# An antibody against a helix and a strand of a bacterial protein

## The target and its site

Our target was a cytoplasmic protein from bacteria, and the site was a patch of its surface formed mainly by a helix and a strand.

Here is the target's sequence: MIVGVARAELSLPGARGLKDKRRLVKSLVERAQHRFRVSAAEIDHHDTWRRAAVGFACVSTSTRHAHEILSEIAGFVERQDEIVLMDFQVEIR

And here is the antibody Fv we started from: VH: QVQLQQSGPEVVKPGASVKMSCKASGYNFTISIMHWVRQKPGQGLDWIGYIKASSGKTDYDEKFKGKATLTSDTSTSTAYMELSSLRSEDTAVYYCARNKYPDPRVNFLEYWGQGTLVTVSS VL: DIVMTQSPDSLAVSLGERVTMNCKSSQSVQYGDDGSYLLAWYQQKPGQSPKLLIYWADTLASGVPDRFSGSGSGTDFTLTISSVQAEDVAVYYCQQSAGTPTFGGGTKLEIK

Structure prediction before any mutation:
């Protein structure tokens, strides 16, 4: 069993408050879950309205497939409006 | 379109240092990993090291430790390599190349710069 | 360091011929136990930068013609060109990422 995990560090420069940030992050998380069929959640910076960290996890039987999924997720996050991807860290377990 | 534009050729004397650049466009430089590779005249490819732009984290092949220093500037999307204490055997083309993945343990060099020729002559 | 040995050093073939070239690593380049191999092939045409052809041992990079294919496992890998074309004149390098990245010495392909 291969588990691919990623941590995305996000900047939300246009967020107008914590409620607005949570809306943007929730939308990102739900769309990523639907599109990639992965586990996803906000994992850090919960009280900072212009920052968020989102974690992603996928299960695979193939290490290269796990890397491909996580790479596709990075591209997806990069294309999102109002969100700036500041870092993307990958680990295969 | 991903592009890596390297600085122009350098002719230097033994003992000198040179700093070359690799300007990236068409992708998120900040989250990405840049590799550097040497090719001596008529020879194959030698991996030098990488830098992850977001953290500044580097790693080097042992034979380039103390010879090469990798840095980057995320505000200009530019990676740099400085070579010190140059000798005639350091004459080579030096390439920058972007890693396919943001994970430095899986190194597939997807996009390459055009190379910077460094000539060390007396 | 993992040593990459390529064979032959050079070959000359006629247009349309099938070509194989080999790459052997001194240690396994397997990533985990799932048949994922940290092996790539690059093409370097005269006067040009290297170009990624194949990664994960057998996956074609974007824009690479399907006459190129990769195969192999463990320590033994093969690049195949099913019908050689004039633009395939190049040096071909294998590269592993299971340890500190290292390249093979290259195989030079020429047209008779």
């Amino acid at each position: 069993m291969i588990v691919g995990v990623a941590r995305a560090e996000l900047s939300l420069p246009g967020a107008r408050g914590l409620k607005d940030k949570r809306r943007l992050v929730k939308s990102l998380v739900e769309r990523a879950q639907h599109r990639f069929r992965v586990s996803a959640a906000e994992i850090d910076h919960h009280d900072t309205w212009r920052r968020a960290a989102v974690g992603f996890a996928c299960v695979s039987t193939s290490t290269r497939h796990a890397h491909e999924i996580l790479s596709e997720i990075a591209g997806f996050v990069e294309r999102q409006d109002e969100i700036v991807l500041m870092d993307f860290q990958v680990e295969i377990r | 379109q991903v592009q890596l534009q390297q600085s122009g050729p350098e002719v230097v004397k033994p003992g000198a240092s040179v700093k070359m650049s690799c300007k990236a466009s068409g992708y998120n430089f900040t989250i990405s990993i840049m590799h550097w590779v040497r090719q001596k005249p008529g020879q194959g490819l030698d991996w030098i090291g990488y830098i992850k732009a977001s953290s500044g984290k580097t790693d080097y092949d042992e034979k380039f430790k103390g010879k090469a220093t990798l840095t980057s500037d995320t505000s200009t999307s530019t990676a740099y390599m400085e070579l010190s204490s140059l000798r005639s055997e350091d004459t080579a083309v030096y390439y920058c190349a972007r890693n396919k993945y943001p994970d430095p343990r899986v190194n597939f060099l997807e996009y390459w710069g055009q190379g910077t020729l460094v000539t060390v002559s007396s | 360091d993992i040593v990459m040995t390529q064979s032959p050093d050079s070959l000359a073939v006629s247009l349309g011929e099938r070509v194989t070239m080999n790459c052997k690593s001194s240690q396994s380049v397997q990533y985990g136990d799932d048949g994922s191999y940290l092996l790539a092939w690059y093409q370097q045409k005269p006067g040009q930068s290297p170009k990624l052809l194949i990664y994960w041992a057998d996956t074609l990079a974007s824009g690479v013609p399907d006459r190129f294919s990769g195969s192999g496992s463990g320590t033994d890998f093969t690049l195949t060109i099913s019908s050689v074309q004039a633009e395939d004149v190049a040096v071909y390098y294998c590269q592993q990422s299971a340890g500190t990245p290292t390249f093979g010495g290259g195989t030079k392909l020429e047209i008779k």

I'll mark antibody residues with H: for the heavy chain and L: for the light chain, and leave target residues bare. Numbering runs sequentially along each chain rather than by an antibody scheme. Every structure and every effect on binding was predicted by computer, and none was measured.

The helix presented T63, R64, H67, E68, S71 and, farther along, E78, while the strand contributed L85 through V90. At the outset, the light chain gathered around T63 and R64, the first two heavy-chain loops met E78 and the strand, and CDR-H3 spanned helix and strand. A script chose the changes, and each candidate was built from and compared with the best design so far, which I'll call the incumbent.

## CDR-L1 and the start of the helix

The first candidate carried L:S36G, and it was a poorer predicted binder than the starting design. This CDR-L1 serine had only grazed S62, T63 and R64, and glycine made no lasting contact at all. Nearby, the backbone hydrogen bond between L:W56 and R64 disappeared. Glycine gives a backbone extra freedom, so my inference is that the serine had helped keep this corner in shape.

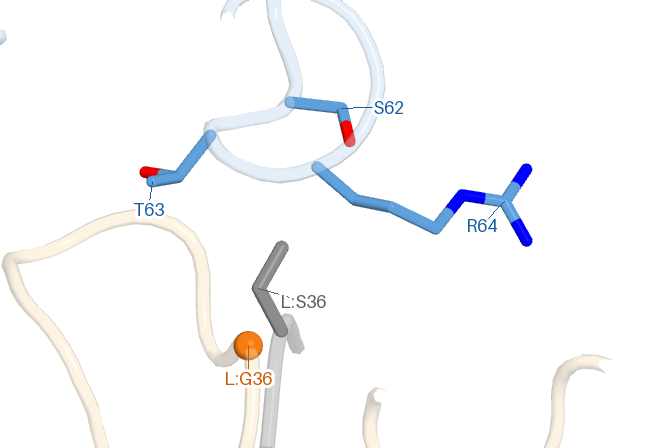
L:S36G is shown beside S62, T63 and R64, with the old side chain in gray, the new residue in orange and the target's residues in blue. These views use one predicted model apiece and draw its polar contacts as dashes; the text goes by what most predictions agree on, which may be fewer bonds.

## The heavy chain along the strand

With H:I31L, in CDR-H1, the antibody was expected to be a weaker binder. Isoleucine had rested against L85, D87 and F88. Leucine kept L85 and D87 but traded F88 for E78, and H:N28 lost its hydrogen bond to the backbone of L85. New contacts from H:P102 to S71 and from L:Y31 to H67 evidently did not compensate. These side chains differ only in where they branch, which suggests that shape mattered here as well as hydrophobicity.

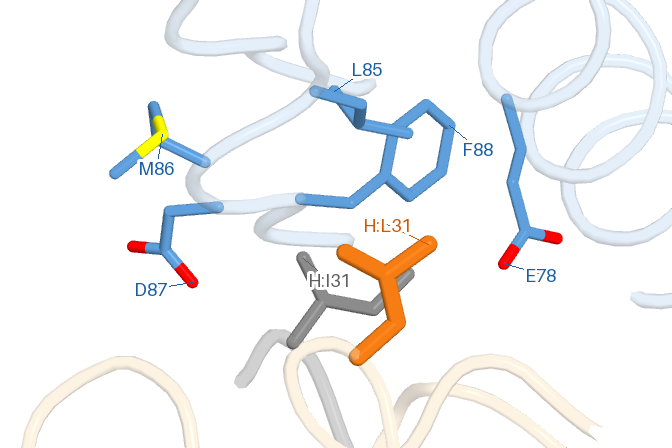
H:I31L is shown with E78 and the strand from L85 to F88.

In CDR-H2, the change H:K52T was expected to hurt. The lysine had formed a salt bridge with D87 and a hydrogen bond to the backbone of F88, whereas threonine held on to nothing. H:S54 also stopped packing against D87, as did L:D34 against T63. Threonine was probably too short to reach the strand, and it had no positive charge to offer the aspartate.

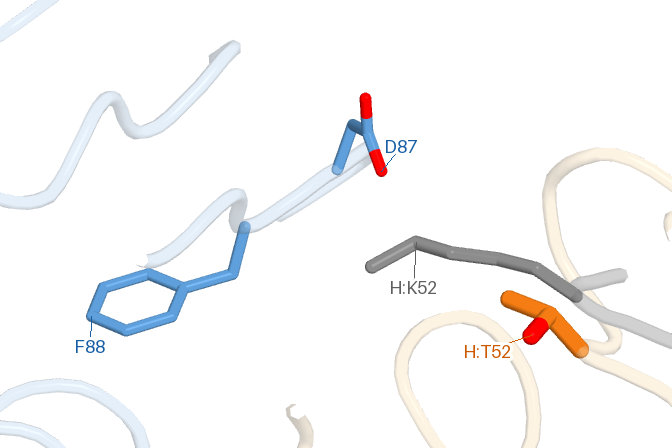
H:K52T is shown next to D87 and F88.

H:I31F gave a far poorer predicted binder. Where isoleucine had fitted against L85, D87 and F88, there were now no contacts to trust, because the antibody could not be placed reliably on the target. A rigid aromatic ring may have been too bulky for the spot, but that remains a guess.

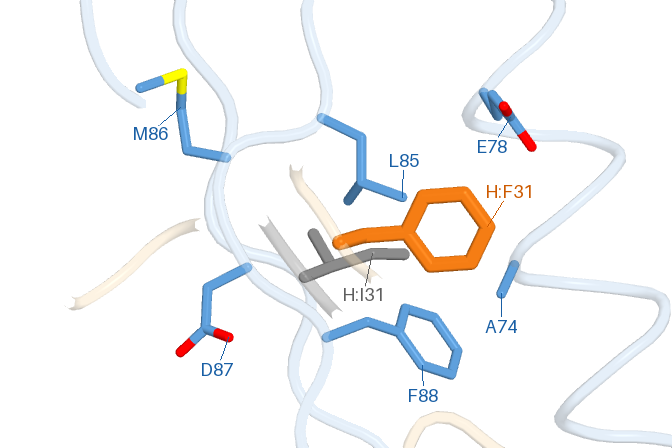
H:I31F is shown among A74, E78 and L85 through F88.

A lysine at the same position, H:I31K, was expected to hurt badly. Again, no dependable binding arrangement emerged. You might have imagined the amine pairing with D87 or E78, but isoleucine had also lain against the nonpolar L85 and F88, and burying a charge in such company is usually costly.

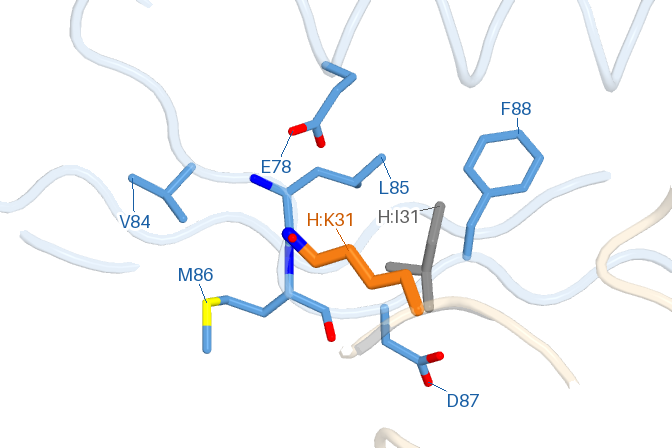
H:I31K is shown near E78 and V84 through F88, with the variant laid onto the earlier design's pose.

The next candidate combined H:N28H and H:T30S in CDR-H1 with H:D103R in CDR-H3, and it was expected to be a much weaker binder. H:N28 had hydrogen-bonded to E78 and the backbone of L85, H:T30 had brushed M86, and H:D103 had leaned on H67 and V90. The new complex was too uncertain to say what replaced those contacts. Histidine may have spoiled the asparagine's hydrogen bonds, or arginine may have crowded the interface, but we cannot assign the blame.

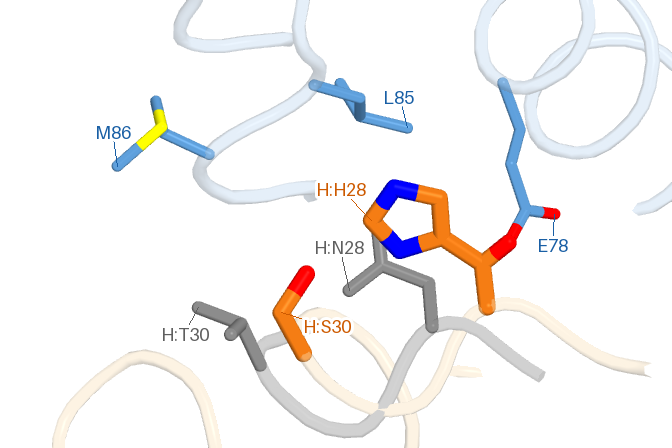
H:N28H and H:T30S are shown with E78, L85 and M86.

H:P102A, in CDR-H3, left predicted binding about where it was. Alanine sat against F88 as proline had, and H:I31 picked up a contact with M86. Apparently a small nonpolar side chain could do this job without proline's ring. With no clear gain, the starting design remained the incumbent.

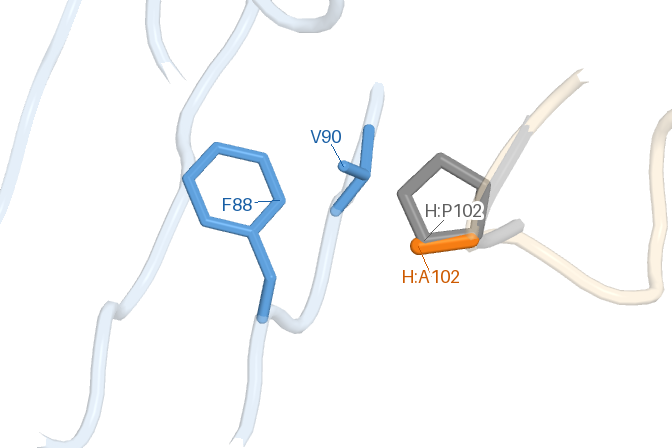
H:P102A is shown beside F88 and V90.

## Across the helix and the strand

Then came H:D103S, L:G35L and L:T59D, which together made a better predicted binder. In CDR-H3, serine kept the aspartate's contact with V90 and gave up H67, which gained a hydrogen bond from L:Y31. In CDR-L1, leucine just reached R64, where glycine had made no stable contact. In CDR-L2, the threonine's hydrogen bond to R64 gave way to packing and a salt bridge from aspartate, although that also put a negative charge near E68.

Since L:D58 already paired with R64, it is tempting to credit the extra acid beside that arginine. However, none of these changes was tested alone. All three were carried forward in the new incumbent.

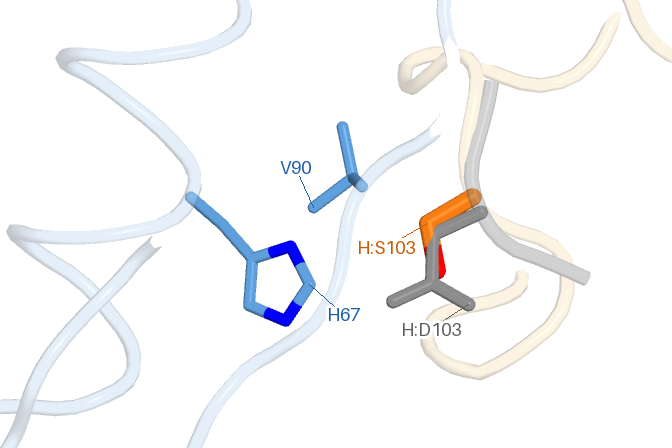
H:D103S is shown with H67 and V90.

Against that incumbent, the combination of H:I31E, H:S54R and L:Y55R was a far poorer predicted binder. The glutamate left the isoleucine's place on the strand and lay against G75 and E78. H:R54 dropped the serine's hydrogen bond to D87, instead forming a salt bridge with E78 and contacting L85 and M86. L:R55, in the framework, lost the tyrosine's faint touch on E68.

Other polar contacts appeared, from H:T30 to E78 and from H:K100 to E68. But H:N28 and H:K52 lost their hydrogen bonds to the strand's backbone, and H:Y101 came away from S71. I read this as a heavy chain that had slipped, with new salt bridges failing to make up for the original fit.

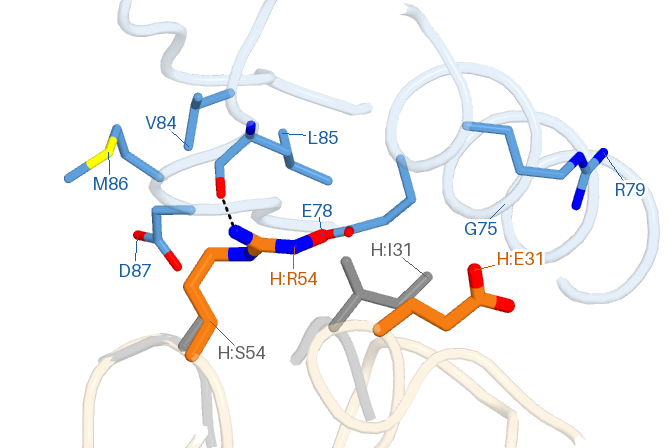
H:I31E and H:S54R are shown near G75, E78, R79 and V84 through D87, with the old binder laid onto the new pose.

The single change H:K52Y was expected to hurt a great deal. In this incumbent, the lysine's steady contact was its hydrogen bond to the backbone of F88, and tyrosine kept that. H:S54 even gained a bond to the backbone of M86, and L:Y31 reached I92. Yet H:I31 lost D87 and F88, and H:N28 let go of L85. The ring seems to have preserved a local bond while unsettling the neighbouring loop, and it also removed a positive charge near D87.

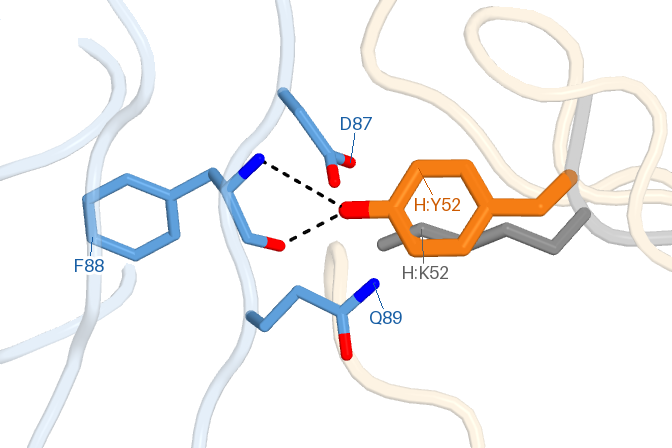
H:K52Y is shown alongside D87, F88 and Q89.

A candidate with H:Y101L, L:D58Q and L:D59W was expected to be a far weaker binder. The CDR-H3 tyrosine had lain along H67, E68 and S71 and hydrogen-bonded to E68, while leucine only skimmed those residues. In CDR-L2, the salt bridges to R64 vanished: glutamine made no persistent contact, and tryptophan simply rested against the arginine. The backbone hydrogen bond between L:W56 and R64 went too. Losing either the tyrosine's fit or the charge pairing could have been costly, and this candidate could not separate them.

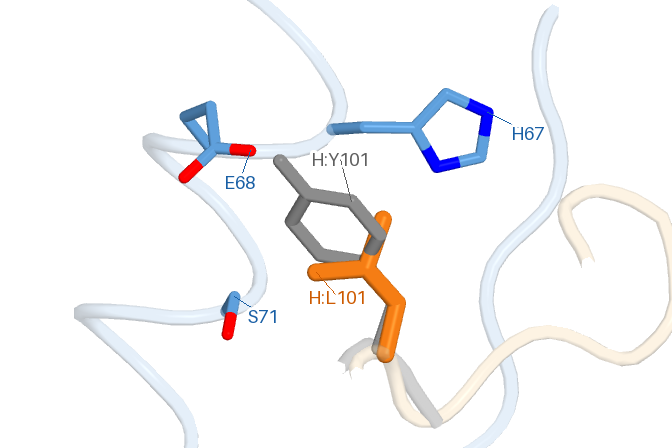
H:Y101L is shown against H67, E68 and S71.

In the light-chain framework, L:Y55W produced a much poorer predicted binder. Tyrosine and tryptophan each made only glancing contact with E68. Elsewhere, L:Y31 gained I92, and L:D59 was no longer close to the like charge of E68. Neither sounds harmful, so the contacts did not explain this result.

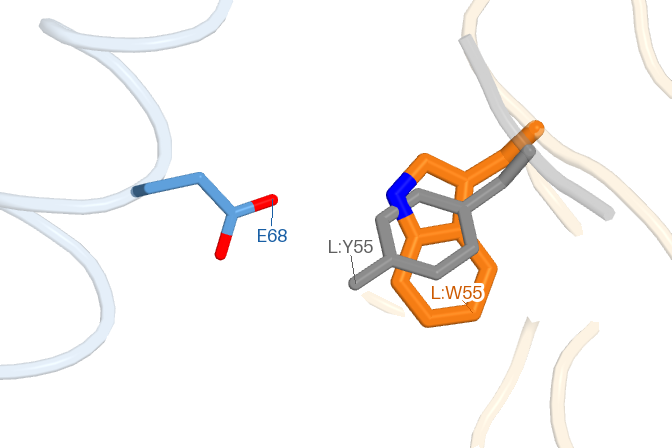
L:Y55W is shown near E68.

## CDR-H3 and CDR-L1

H:P102V was expected neither to help nor to hurt appreciably, and the incumbent stayed. Valine took over the proline's contact with F88, while H:I31 lost its own contact with that ring. Taken with the earlier alanine, this suggested a position that accepted several small nonpolar side chains.

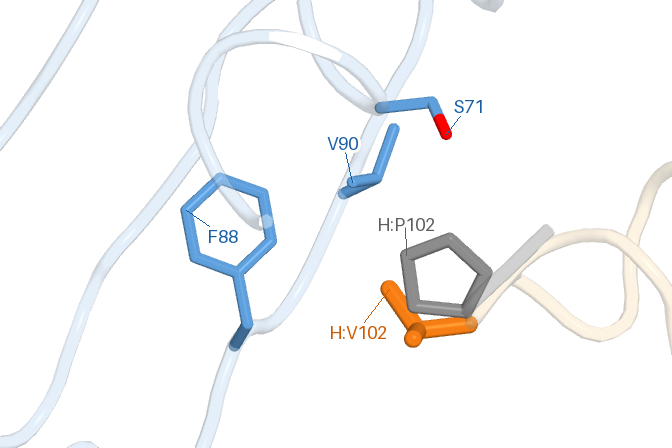
H:P102V is shown with S71, F88 and V90.

Farther along CDR-H3, H:N107G yielded a better predicted binder and became part of the incumbent. Neither asparagine nor glycine made a sustained contact with the target, so the contacts offered no explanation. Glycine can adopt backbone angles that are difficult for other residues, and perhaps it let the loop settle with less strain.

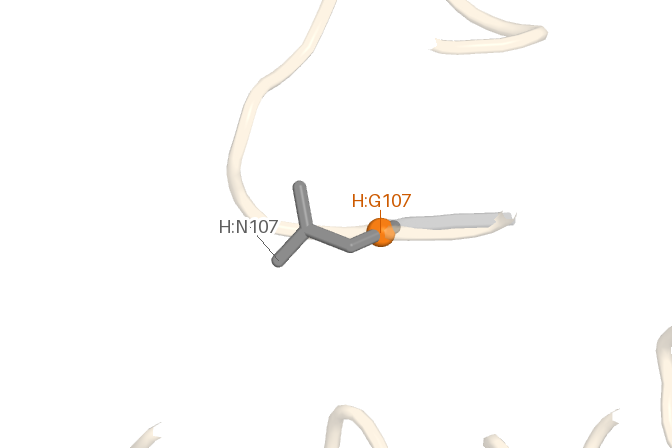
H:N107G is shown with no target residue close enough to be drawn.

In CDR-L1, L:Y31T was expected to help, and it was kept. The tyrosine had lain against T63 and H67, whereas threonine touched only T63. Simply losing a contact would not explain a gain. Possibly the compact side chain fitted more comfortably at the start of the helix, where other antibody residues already covered H67.

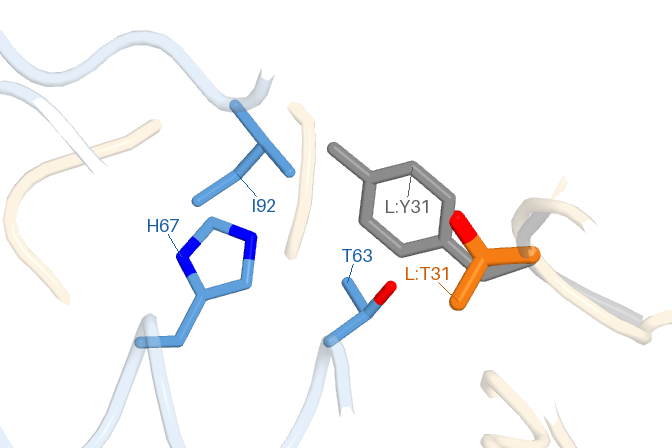
L:Y31T is shown with T63, H67 and I92.

## The whole interface

That candidate was the best design overall, and a far better predicted binder than the one we began with. It carried H:D103S, H:N107G, L:Y31T, L:G35L and L:T59D, and its interface was modelled with confidence.

Here is its sequence: VH: QVQLQQSGPEVVKPGASVKMSCKASGYNFTISIMHWVRQKPGQGLDWIGYIKASSGKTDYDEKFKGKATLTSDTSTSTAYMELSSLRSEDTAVYYCARNKYPSPRVGFLEYWGQGTLVTVSS VL: DIVMTQSPDSLAVSLGERVTMNCKSSQSVQTGDDLSYLLAWYQQKPGQSPKLLIYWADDLASGVPDRFSGSGSGTDFTLTISSVQAEDVAVYYCQQSAGTPTFGGGTKLEIK

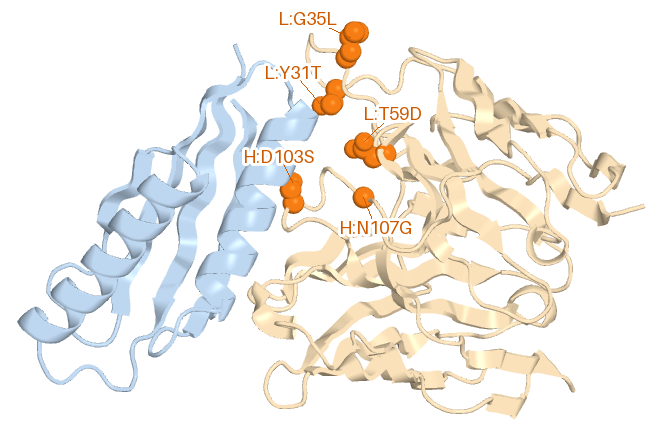
The whole final complex is shown with the target in pale blue, the binder in pale orange and the side chains that differ from the start as orange spheres.

So what did this target want from a binder? Along the strand, the predictions favored keeping the original heavy-chain residues. H:I31 supplied a beta-branched hydrophobic side chain against L85 through F88, and H:K52 supplied a long, positive one for D87 and the backbone of F88. Beside them, the small polar H:N28 hydrogen-bonded to E78 and the backbone of L85, and H:S54 to D87, although neither was varied alone.

Along the helix, the favored design had the aromatic H:Y101 across H67, E68 and S71, with H:V106 also against H67. It surrounded R64 with L:W56 and the acidic L:D58 and L:D59, while L:D34 and L:S36 hydrogen-bonded to the start of the helix. The predictions also favored small residues at L:31 and H:107, accepted serine at H:103 as part of a combined change, and tolerated proline, alanine or valine at H:102.

They argued against leucine, an aromatic ring or a charge at H:31, threonine or tyrosine at H:52, glycine at L:36 and tryptophan at L:55. They also disfavored removing H:Y101 together with the acids around R64. Above all, they favored preserving the fit along the strand and around R64, because candidates that lost backbone hydrogen bonds there were poorer predicted binders even when they gained contacts elsewhere.